# Fitting a nanobody to a helicase-like protein

One arginine stands apart in the binding site on this helicase-like protein. It comes from an early helix, far in sequence from the aromatic strand and charged helices that make up most of the site.

Target: MIDYGFIYALSNHSMPGLYKLGMTTRSPRQRAAELSRASGVPFEFQVEFYVEVRNPARVEALLHERFDACRENQAREFFRVDLLDVLDWLYERAESHFYGDNVIEAMEARRLAAIEAERAIACGGRLQ

Starting nanobody: QVQLQESGGGLVQAGGSLRLSCAASGSTSNIVQMGWYRQAPGKLRELVAAIDSNGTTKYADSVKGRFTISRDNAKNTVYLQMNSLKAEDTAVYYCNAKVKGLRNLKSYWGQGTQVTVSS

Computed backbone of the complex, before any changes:
């Protein structure tokens, strides 16, 4: 049996640094809109990323277990986490990737920082 | 692997318009952003416009209000509508696709298309 859906990460300006990590078998954008209306929060949820996976309920459960130490509130699915760590964990499980601009910029910044660190090591014979 | 094919460049008078196209093929499911960069002689390559997987766009300040990026998801194709062209828009325009690898995004580039704006 093949069961496809999305793992998504949502942000909200009212809760800086916190991300809702969830799953849906429908559109992640529609899910964010539903949560914005239903929760009555002063700011709308923004989609930071979503990825398509098989067995989304199972992947969500594994994701929440993996990052449980980062969970802000046991009654909620909000995590104080680096989204790039979440995406790295999801990579092997993801069939497709959909990233917003903040994630793209963060990933590029991480790549540039790694290049700078590698250059410093490569010059170590002259600087060390 | 992703291959990018650009079209639509050329010579145009100042104040005129051009529309660039870039079609992506190959392993396109991991493309998270597509966009356009440009490089004028003696200058660094700079971002012109990009569109992400959510459809959110961004633009260089120098082109805001004049250029519009759009995407046809069914064709994996992005377009750059360039209006009110100025001499300073003269450059080689490169299509870019950012593709998710294991940890980082990999950039794939088109061969470039020349845009020349004459007075």
């Amino acid at each position: 049996m093949i069961d496809y859906g999305f793992i998504y990460a949502l942000s909200n300006h009212s809760m800086p640094g916190l991300y809702k990590l969830g799953m849906t078998t429908r559109s992640p954008r529609q899910r964010a809109a539903e949560l914005s209306r239903a929760s009555g929060v002063p700011f709308e949820f923004q989609v930071e990323f979503y990825v398509e996976v098989r067995n989304p309920a199972r992947v969500e459960a594994l994701l929440h277990e993996r990052f449980d130490a980062c969970r802000e509130n046991q009654a909620r699915e909000f995590f104080r986490v680096d989204l790039l760590d979440v995406l790295d964990w999801l990579y092997e499980r993801a069939e497709s990737h959909f990233y917003g601009d903040n994630v793209i910029e963060a990933m590029e910044a991480r790549r540039l920082a790694a290049i700078e660190a590698e250059r410093a090591i490569a010059c170590g014979g002259r600087l060390q | 692997q992703v291959q990018l094919q650009e079209s639509g460049g050329g010579l145009v008078q100042a104040g005129g318009s051009l529309r660039l196209s870039c079609a992506a093929s190959g392993s396109t499911s991991n493309i998270v952003q597509m966009g356009w960069y440009r490089q004028a002689p003696g200058k660094l390559r700079e971002l012109v416009a990009a569109i992400d997987s959510n459809g959110t766009t961004k633009y260089a300040d120098s082109v805001k209000g004049r250029f519009t990026i759009s995407r046809d998801n069914a064709k994996n194709t992005v377009y750059l509508q360039m209006n009110s062209l100025k001499a300073e828009d003269t450059a080689v325009y490169y299509c870019n696709a950012k593709v998710k690898g294991l940890r980082n995004l990999k950039s794939y580039w088109g061969q470039g298309t020349q845009v020349t704006v004459s007075s």

All structures and binding outcomes here were predicted from modelled complexes, not measured. Each variant was built on, and compared with, the best design so far, the incumbent. Numbering runs sequentially along each chain, without an antibody scheme; CDR1, CDR2 and CDR3 are the nanobody's binding loops.

## CDR2 and CDR3 at the aromatic patch

The first variant was Asn54→Asp/Lys100→Arg. In CDR2, Asn54 had hydrogen-bonded to target Arg29 and Val47, while CDR3's Lys100 lay against target Tyr91, His97, Tyr99 and Met107. Predicted affinity rose, making this the incumbent. Asp54 formed a salt bridge with target Arg29 and a hydrogen bond with Tyr50; Arg100 paired with target Asp88 and hydrogen-bonded to Tyr99. Either new charge pair could have helped.

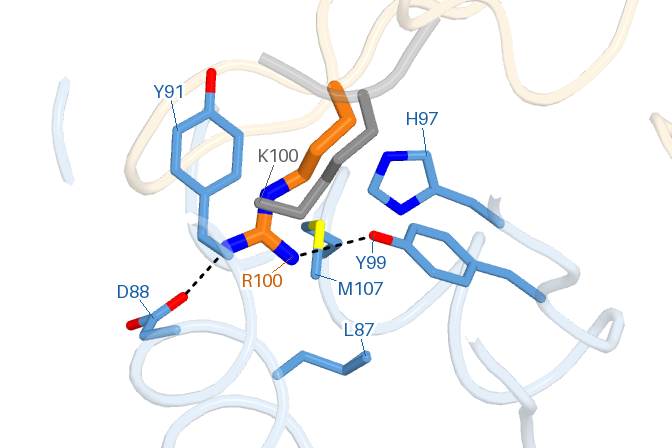
Lys100→Arg near target Asp88, Tyr91 and Tyr99, with the old side chain gray, the new one orange and target residues blue. Here and below, any dashes link polar atoms that lie close in one sampled model; the text follows the consensus of the predictions, so the two can differ.

Arg100→Lys/Gly101→Asp restored the lysine and replaced a glycine that grazed target Tyr91. Predicted affinity fell sharply, and no reliable pose emerged. Lysine had worked in the starting design, so suspicion fell on the aspartate, which may have stiffened the loop or repelled target Asp88.

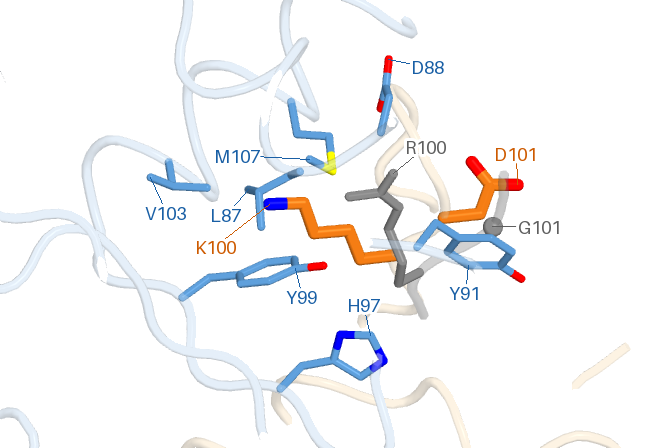
Arg100→Lys/Gly101→Asp laid onto the incumbent's pose, near target Asp88 and Tyr91.

Leu102→Phe/Leu105→Phe enlarged two CDR3 leucines, the first resting on target Tyr91, the second on target Tyr99, Ile104 and Met107. Predicted affinity held steady, so the incumbent stayed. The rings kept those partners, and Phe105 also reached target Glu108. Apparently there was room for bulk, but little reward.

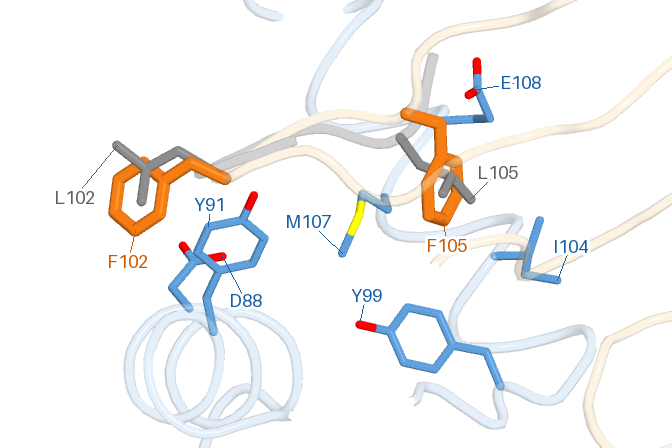
Leu102→Phe/Leu105→Phe beside target Tyr91, Tyr99, Ile104 and Met107.

## Around the target's Asp101 and Ile104

Asp54→Asn/Lys58→Leu/Leu105→Ile removed the CDR2 charges paired with target Arg29 and Asp101, and reshaped the leucine on target Ile104 and Met107. The result was a steep fall in predicted affinity. With no credible complex to inspect, the lost salt bridges were a plausible but unproven cause.

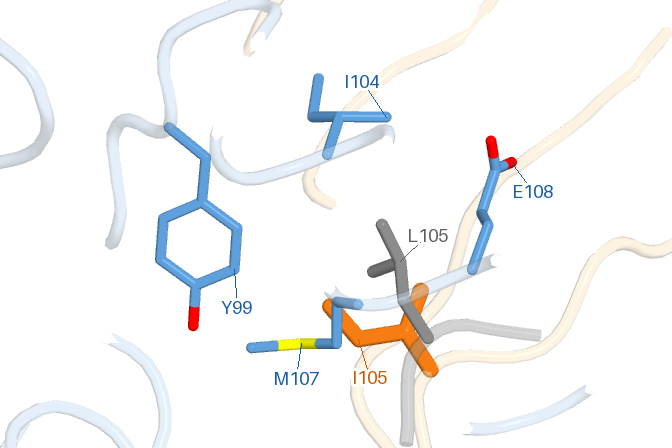
Leu105→Ile superimposed on the incumbent's pose, by target Tyr99, Ile104 and Met107.

In Lys98→Thr/Leu105→Asn, the same leucine changed along with a CDR3 lysine that had touched target Ile104 and paired with Glu108. Predicted affinity fell heavily, and the nanobody found no dependable placement. Losing a charge pair could have hurt, as could putting an amide against a greasy surface.

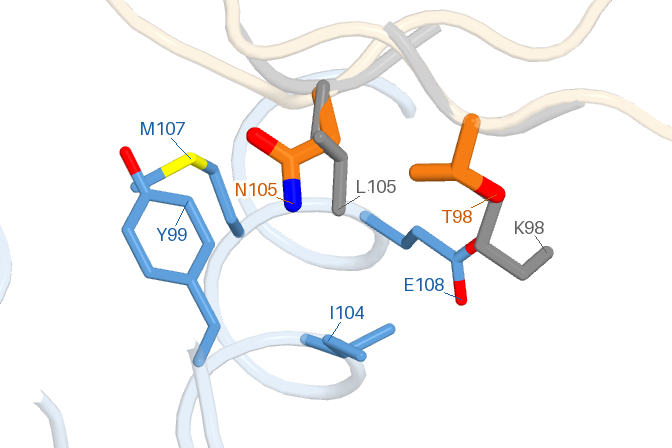
Lys98→Thr/Leu105→Asn laid onto the incumbent's pose, near target Ile104, Met107 and Glu108.

Gln33→Arg altered a CDR1 residue that only brushed target Ile104. This lone replacement sent predicted affinity far down and left the pose uncertain. So slight a contact did not explain the loss, though a long, charged side chain may have been hard to accommodate.

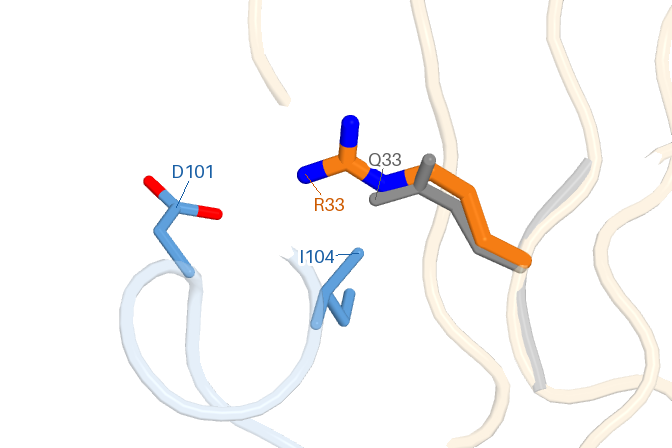
Gln33→Arg on the incumbent's pose, beside target Asp101 and Ile104.

## From the strand to Asp88 and Arg110

Ser53→Asn/Arg100→Leu changed a CDR2 serine bonded to the backbone of target His97, and the arginine linking target Asp88 and Tyr99. Predicted affinity was essentially unchanged, and the incumbent remained. Asn53 kept the backbone bond, and Leu100 nestled against target Tyr91, His97, Tyr99 and Met107. Packing at position 100 thus seemed able to stand in for the salt bridge.

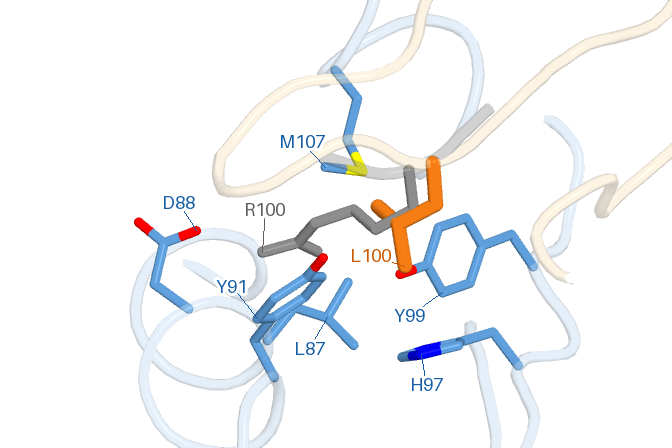
Arg100→Leu among target Tyr91, His97, Tyr99 and Met107.

Arg100→Met/Arg103→Tyr replaced both CDR3 arginines paired with target Asp88; Arg103 had also bonded through its backbone to target Arg110. Predicted affinity fell a long way, with no convincing pose. Since leucine had been tolerated at 100, the trouble may have been leaving Asp88 without either partner.

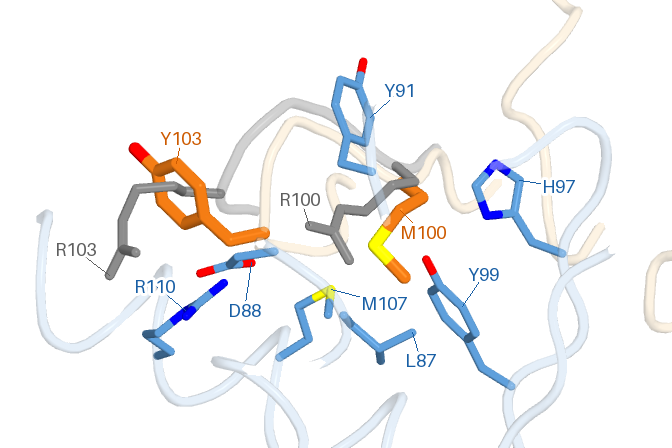
Arg100→Met/Arg103→Tyr overlaid on the incumbent's pose, near target Asp88, Tyr99 and Arg110.

Asp54→His/Arg100→Gly/Leu105→Asn changed the partner of target Arg29 and two residues covering target Tyr99 and Met107. Predicted affinity plunged, and no trustworthy complex formed. A salt bridge on one loop and much of the packing on another were removed together, so the blame could not be divided.

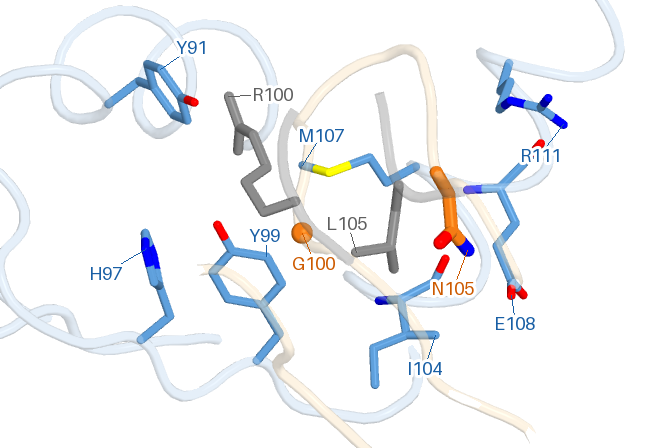
Arg100→Gly/Leu105→Asn on the incumbent's pose, near target Tyr91, Tyr99 and Met107.

## The arginine pair on the last helix

Thr56→Val/Arg103→Trp/Asn104→Lys replaced residues that had, respectively, hydrogen-bonded to target Arg29, paired with target Asp88 and leaned on target Arg111. A large fall in predicted affinity followed, without a settled pose. Besides the lost polar contacts, a lysine facing target Arg110 and Arg111 may have been repelled.

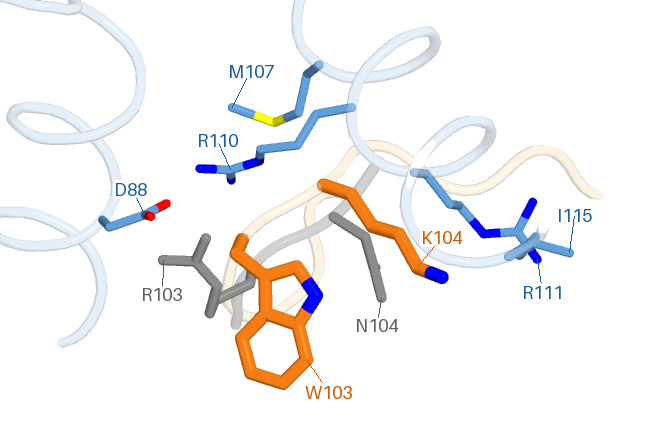
Arg103→Trp/Asn104→Lys laid onto the incumbent's pose, by target Asp88, Arg110 and Arg111.

Asn104→Tyr changed only the residue leaning on target Arg111. Predicted affinity rose, and this variant became the incumbent. The tyrosine spread across target Arg110, Arg111 and Ala114. Arginines offer hydrocarbon stems as well as charged tips, and a larger, uncharged side chain probably covered them better.

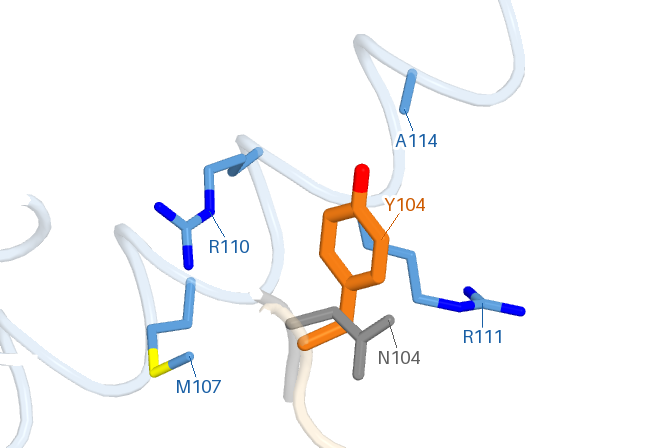
Asn104→Tyr against target Arg110, Arg111 and Ala114.

## Tyr91 and the flanks of the strand

Leu102→Arg/Leu105→Met replaced the leucine on target Tyr91 and the one on target Ile104 and Met107. Predicted affinity fell drastically. No reliable pose was available to show why.

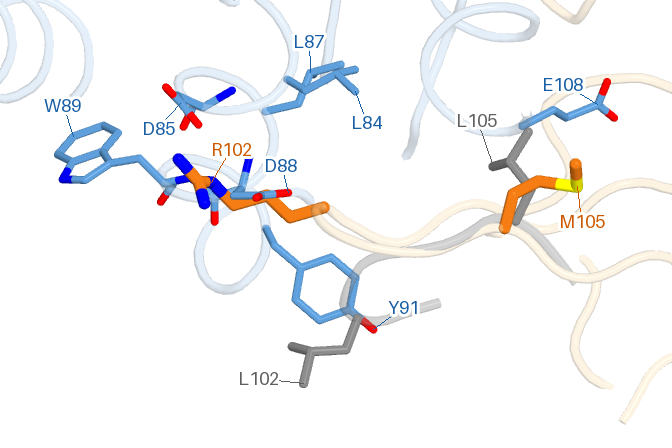
Leu102→Arg/Leu105→Met on the incumbent's pose, near target Asp88, Tyr91 and Glu108.

Asp52→Tyr/Leu102→Arg/Leu105→Met repeated that pair and added a CDR2 replacement. Asp52 had touched target Ile104 and bonded to the backbone of target Asp101, close to its like charge. Predicted affinity rose, giving a new incumbent. Tyr52 packed on target Phe98, Asp101 and Ile104 and hydrogen-bonded to Asp101. Arg102 paired with target Glu92, and Met105 reached target Tyr99.

Only Tyr52 separated this variant from the previous one, so it made the difference in this background, probably by exchanging repulsion for packing.

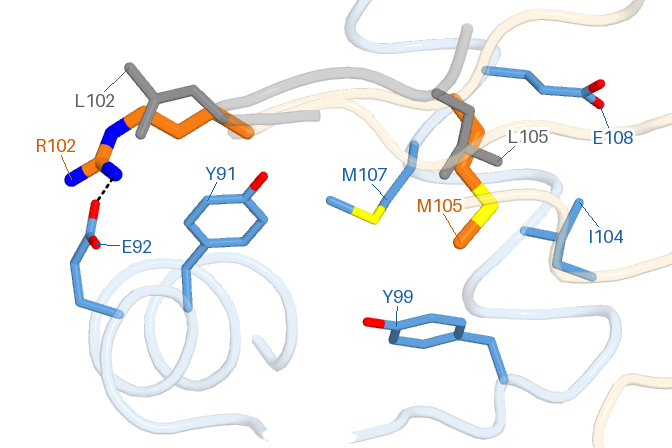
Leu102→Arg/Leu105→Met beside target Tyr91, Glu92, Tyr99 and Met107.

## The edges of the site

Arg103→Tyr/Ser107→Ala removed a salt bridge to target Asp88 and a hydrogen bond to target Glu108. Predicted affinity hardly moved, and the incumbent was kept. Tyr103 rested on Asp88 and preserved the backbone bond to target Arg110, while Ala107 scarcely reached Glu108. Relief from the like charge of Arg110 may have offset the losses, and this time the nanobody retained Arg100.

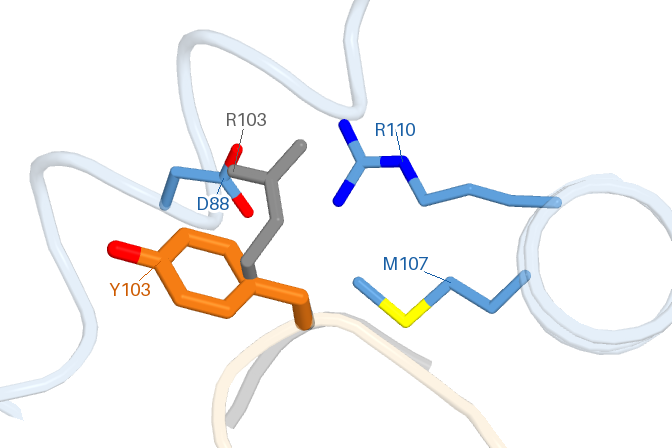
Arg103→Tyr near target Asp88, Met107 and Arg110.

Val32→Ala/Asp54→Asn/Tyr104→Arg changed the residues meeting target Tyr99, Arg29 and Arg111, respectively. Predicted affinity fell markedly. Ala32 still touched Tyr99, and Asn54 made hydrogen bonds involving backbone atoms, but the Arg29 salt bridge was gone and Arg104 held no stable contact. Charge repulsion from the target's arginines may have compounded the lost pairing.

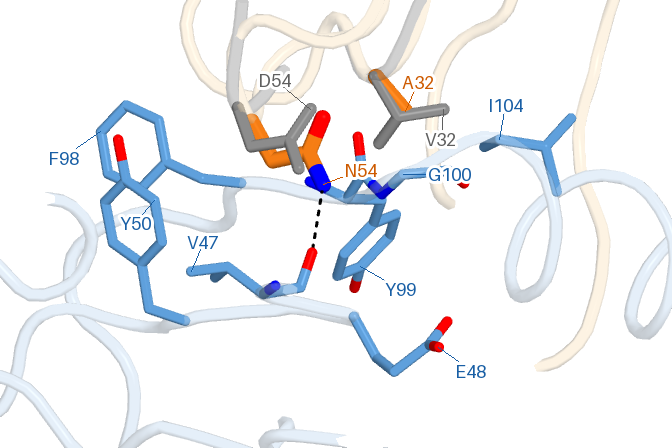
Val32→Ala/Asp54→Asn near target Tyr50, Phe98 and Tyr99, with the old binder laid onto the new pose.

Ser29→Lys/Tyr104→Ile replaced a CDR1 serine with no lasting target contact and the tyrosine, which by then lay only on target Arg111. Predicted affinity rose, and the variant took over as incumbent. Lys29 bonded through its backbone to target His97, the nanobody's Asn30 gained a bond to target Tyr91, and the new isoleucine packed on target Arg110 and Arg111. Better seating of CDR1 or better packing could explain the gain; the latter would mean position 104 needed no ring.

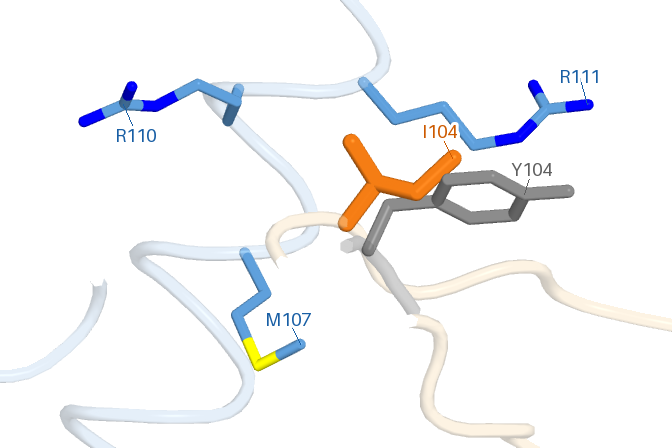
Tyr104→Ile beside target Met107, Arg110 and Arg111.

Arg100→Lys/Gly101→Asn changed the arginine lying on target Tyr91, His97 and Tyr99, and the glycine skimming target Tyr91 and Met107. Predicted affinity fell steeply. The pose shifted, neither new residue kept a steady contact, and CDR1 lost contacts too. Both glycine replacements had now fared badly, suggesting the loop needed its smallness or flexibility, though both came with Lys100.

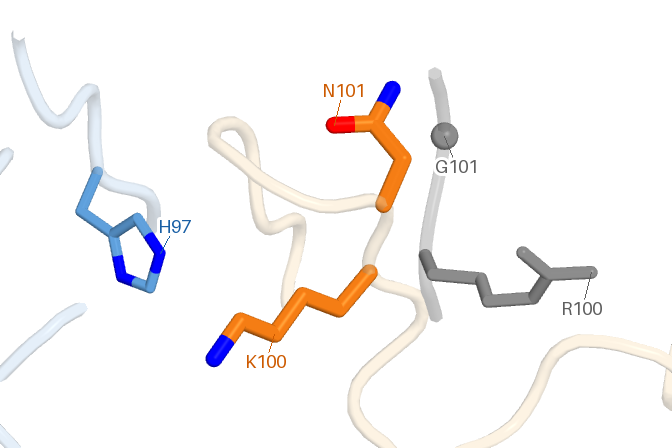
Arg100→Lys/Gly101→Asn near target His97, with the old binder laid onto the new pose.

## What the target wants

The best design was the Ser29→Lys/Tyr104→Ile variant, which also carried Tyr52, Asp54, Arg100, Arg102 and Met105 from earlier incumbents. Its predicted affinity was far above the starting nanobody's, and its interface was confidently modelled.

Final nanobody: QVQLQESGGGLVQAGGSLRLSCAASGSTKNIVQMGWYRQAPGKLRELVAAIYSDGTTKYADSVKGRFTISRDNAKNTVYLQMNSLKAEDTAVYYCNAKVRGRRIMKSYWGQGTQVTVSS

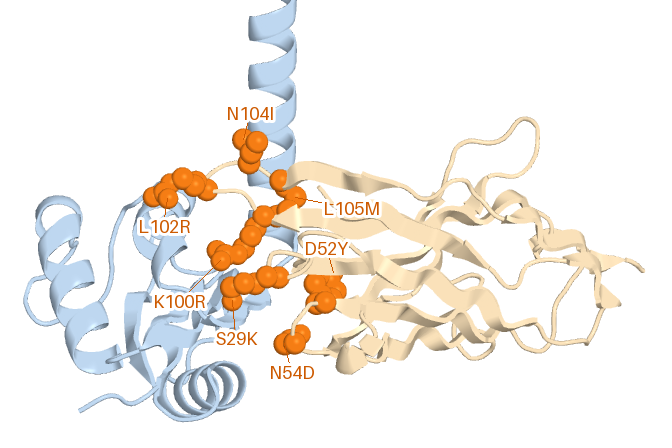
The final complex, target pale blue and nanobody pale orange, with side chains that differ from the start as orange spheres.

The predictions favored a hydrophobic core with matched charges around it. At the core, that meant nanobody Arg100, or a leucine, on target Tyr91, His97 and Tyr99, and a sizeable nonpolar residue at 105 on target Ile104 and Met107. The best-isolated gains came from tyrosine at nanobody position 52, against target Phe98 and Asp101, and a bulky, uncharged residue at 104, against target Arg110 and Arg111.

Around the rim, the favored designs paired nanobody Asp54 with target Arg29, Lys58 with target Asp101 and Lys98 with target Glu108. Nanobody Arg102 and Arg103 served the target's acidic Asp85, Asp88 and Glu92, although Arg103 could be replaced in one background.

The predictions argued against arginine at nanobody position 33. Less directly, since these replacements came with others, they disfavored positive charge at 104, asparagine at 105, and giving up Asp54 or Gly101.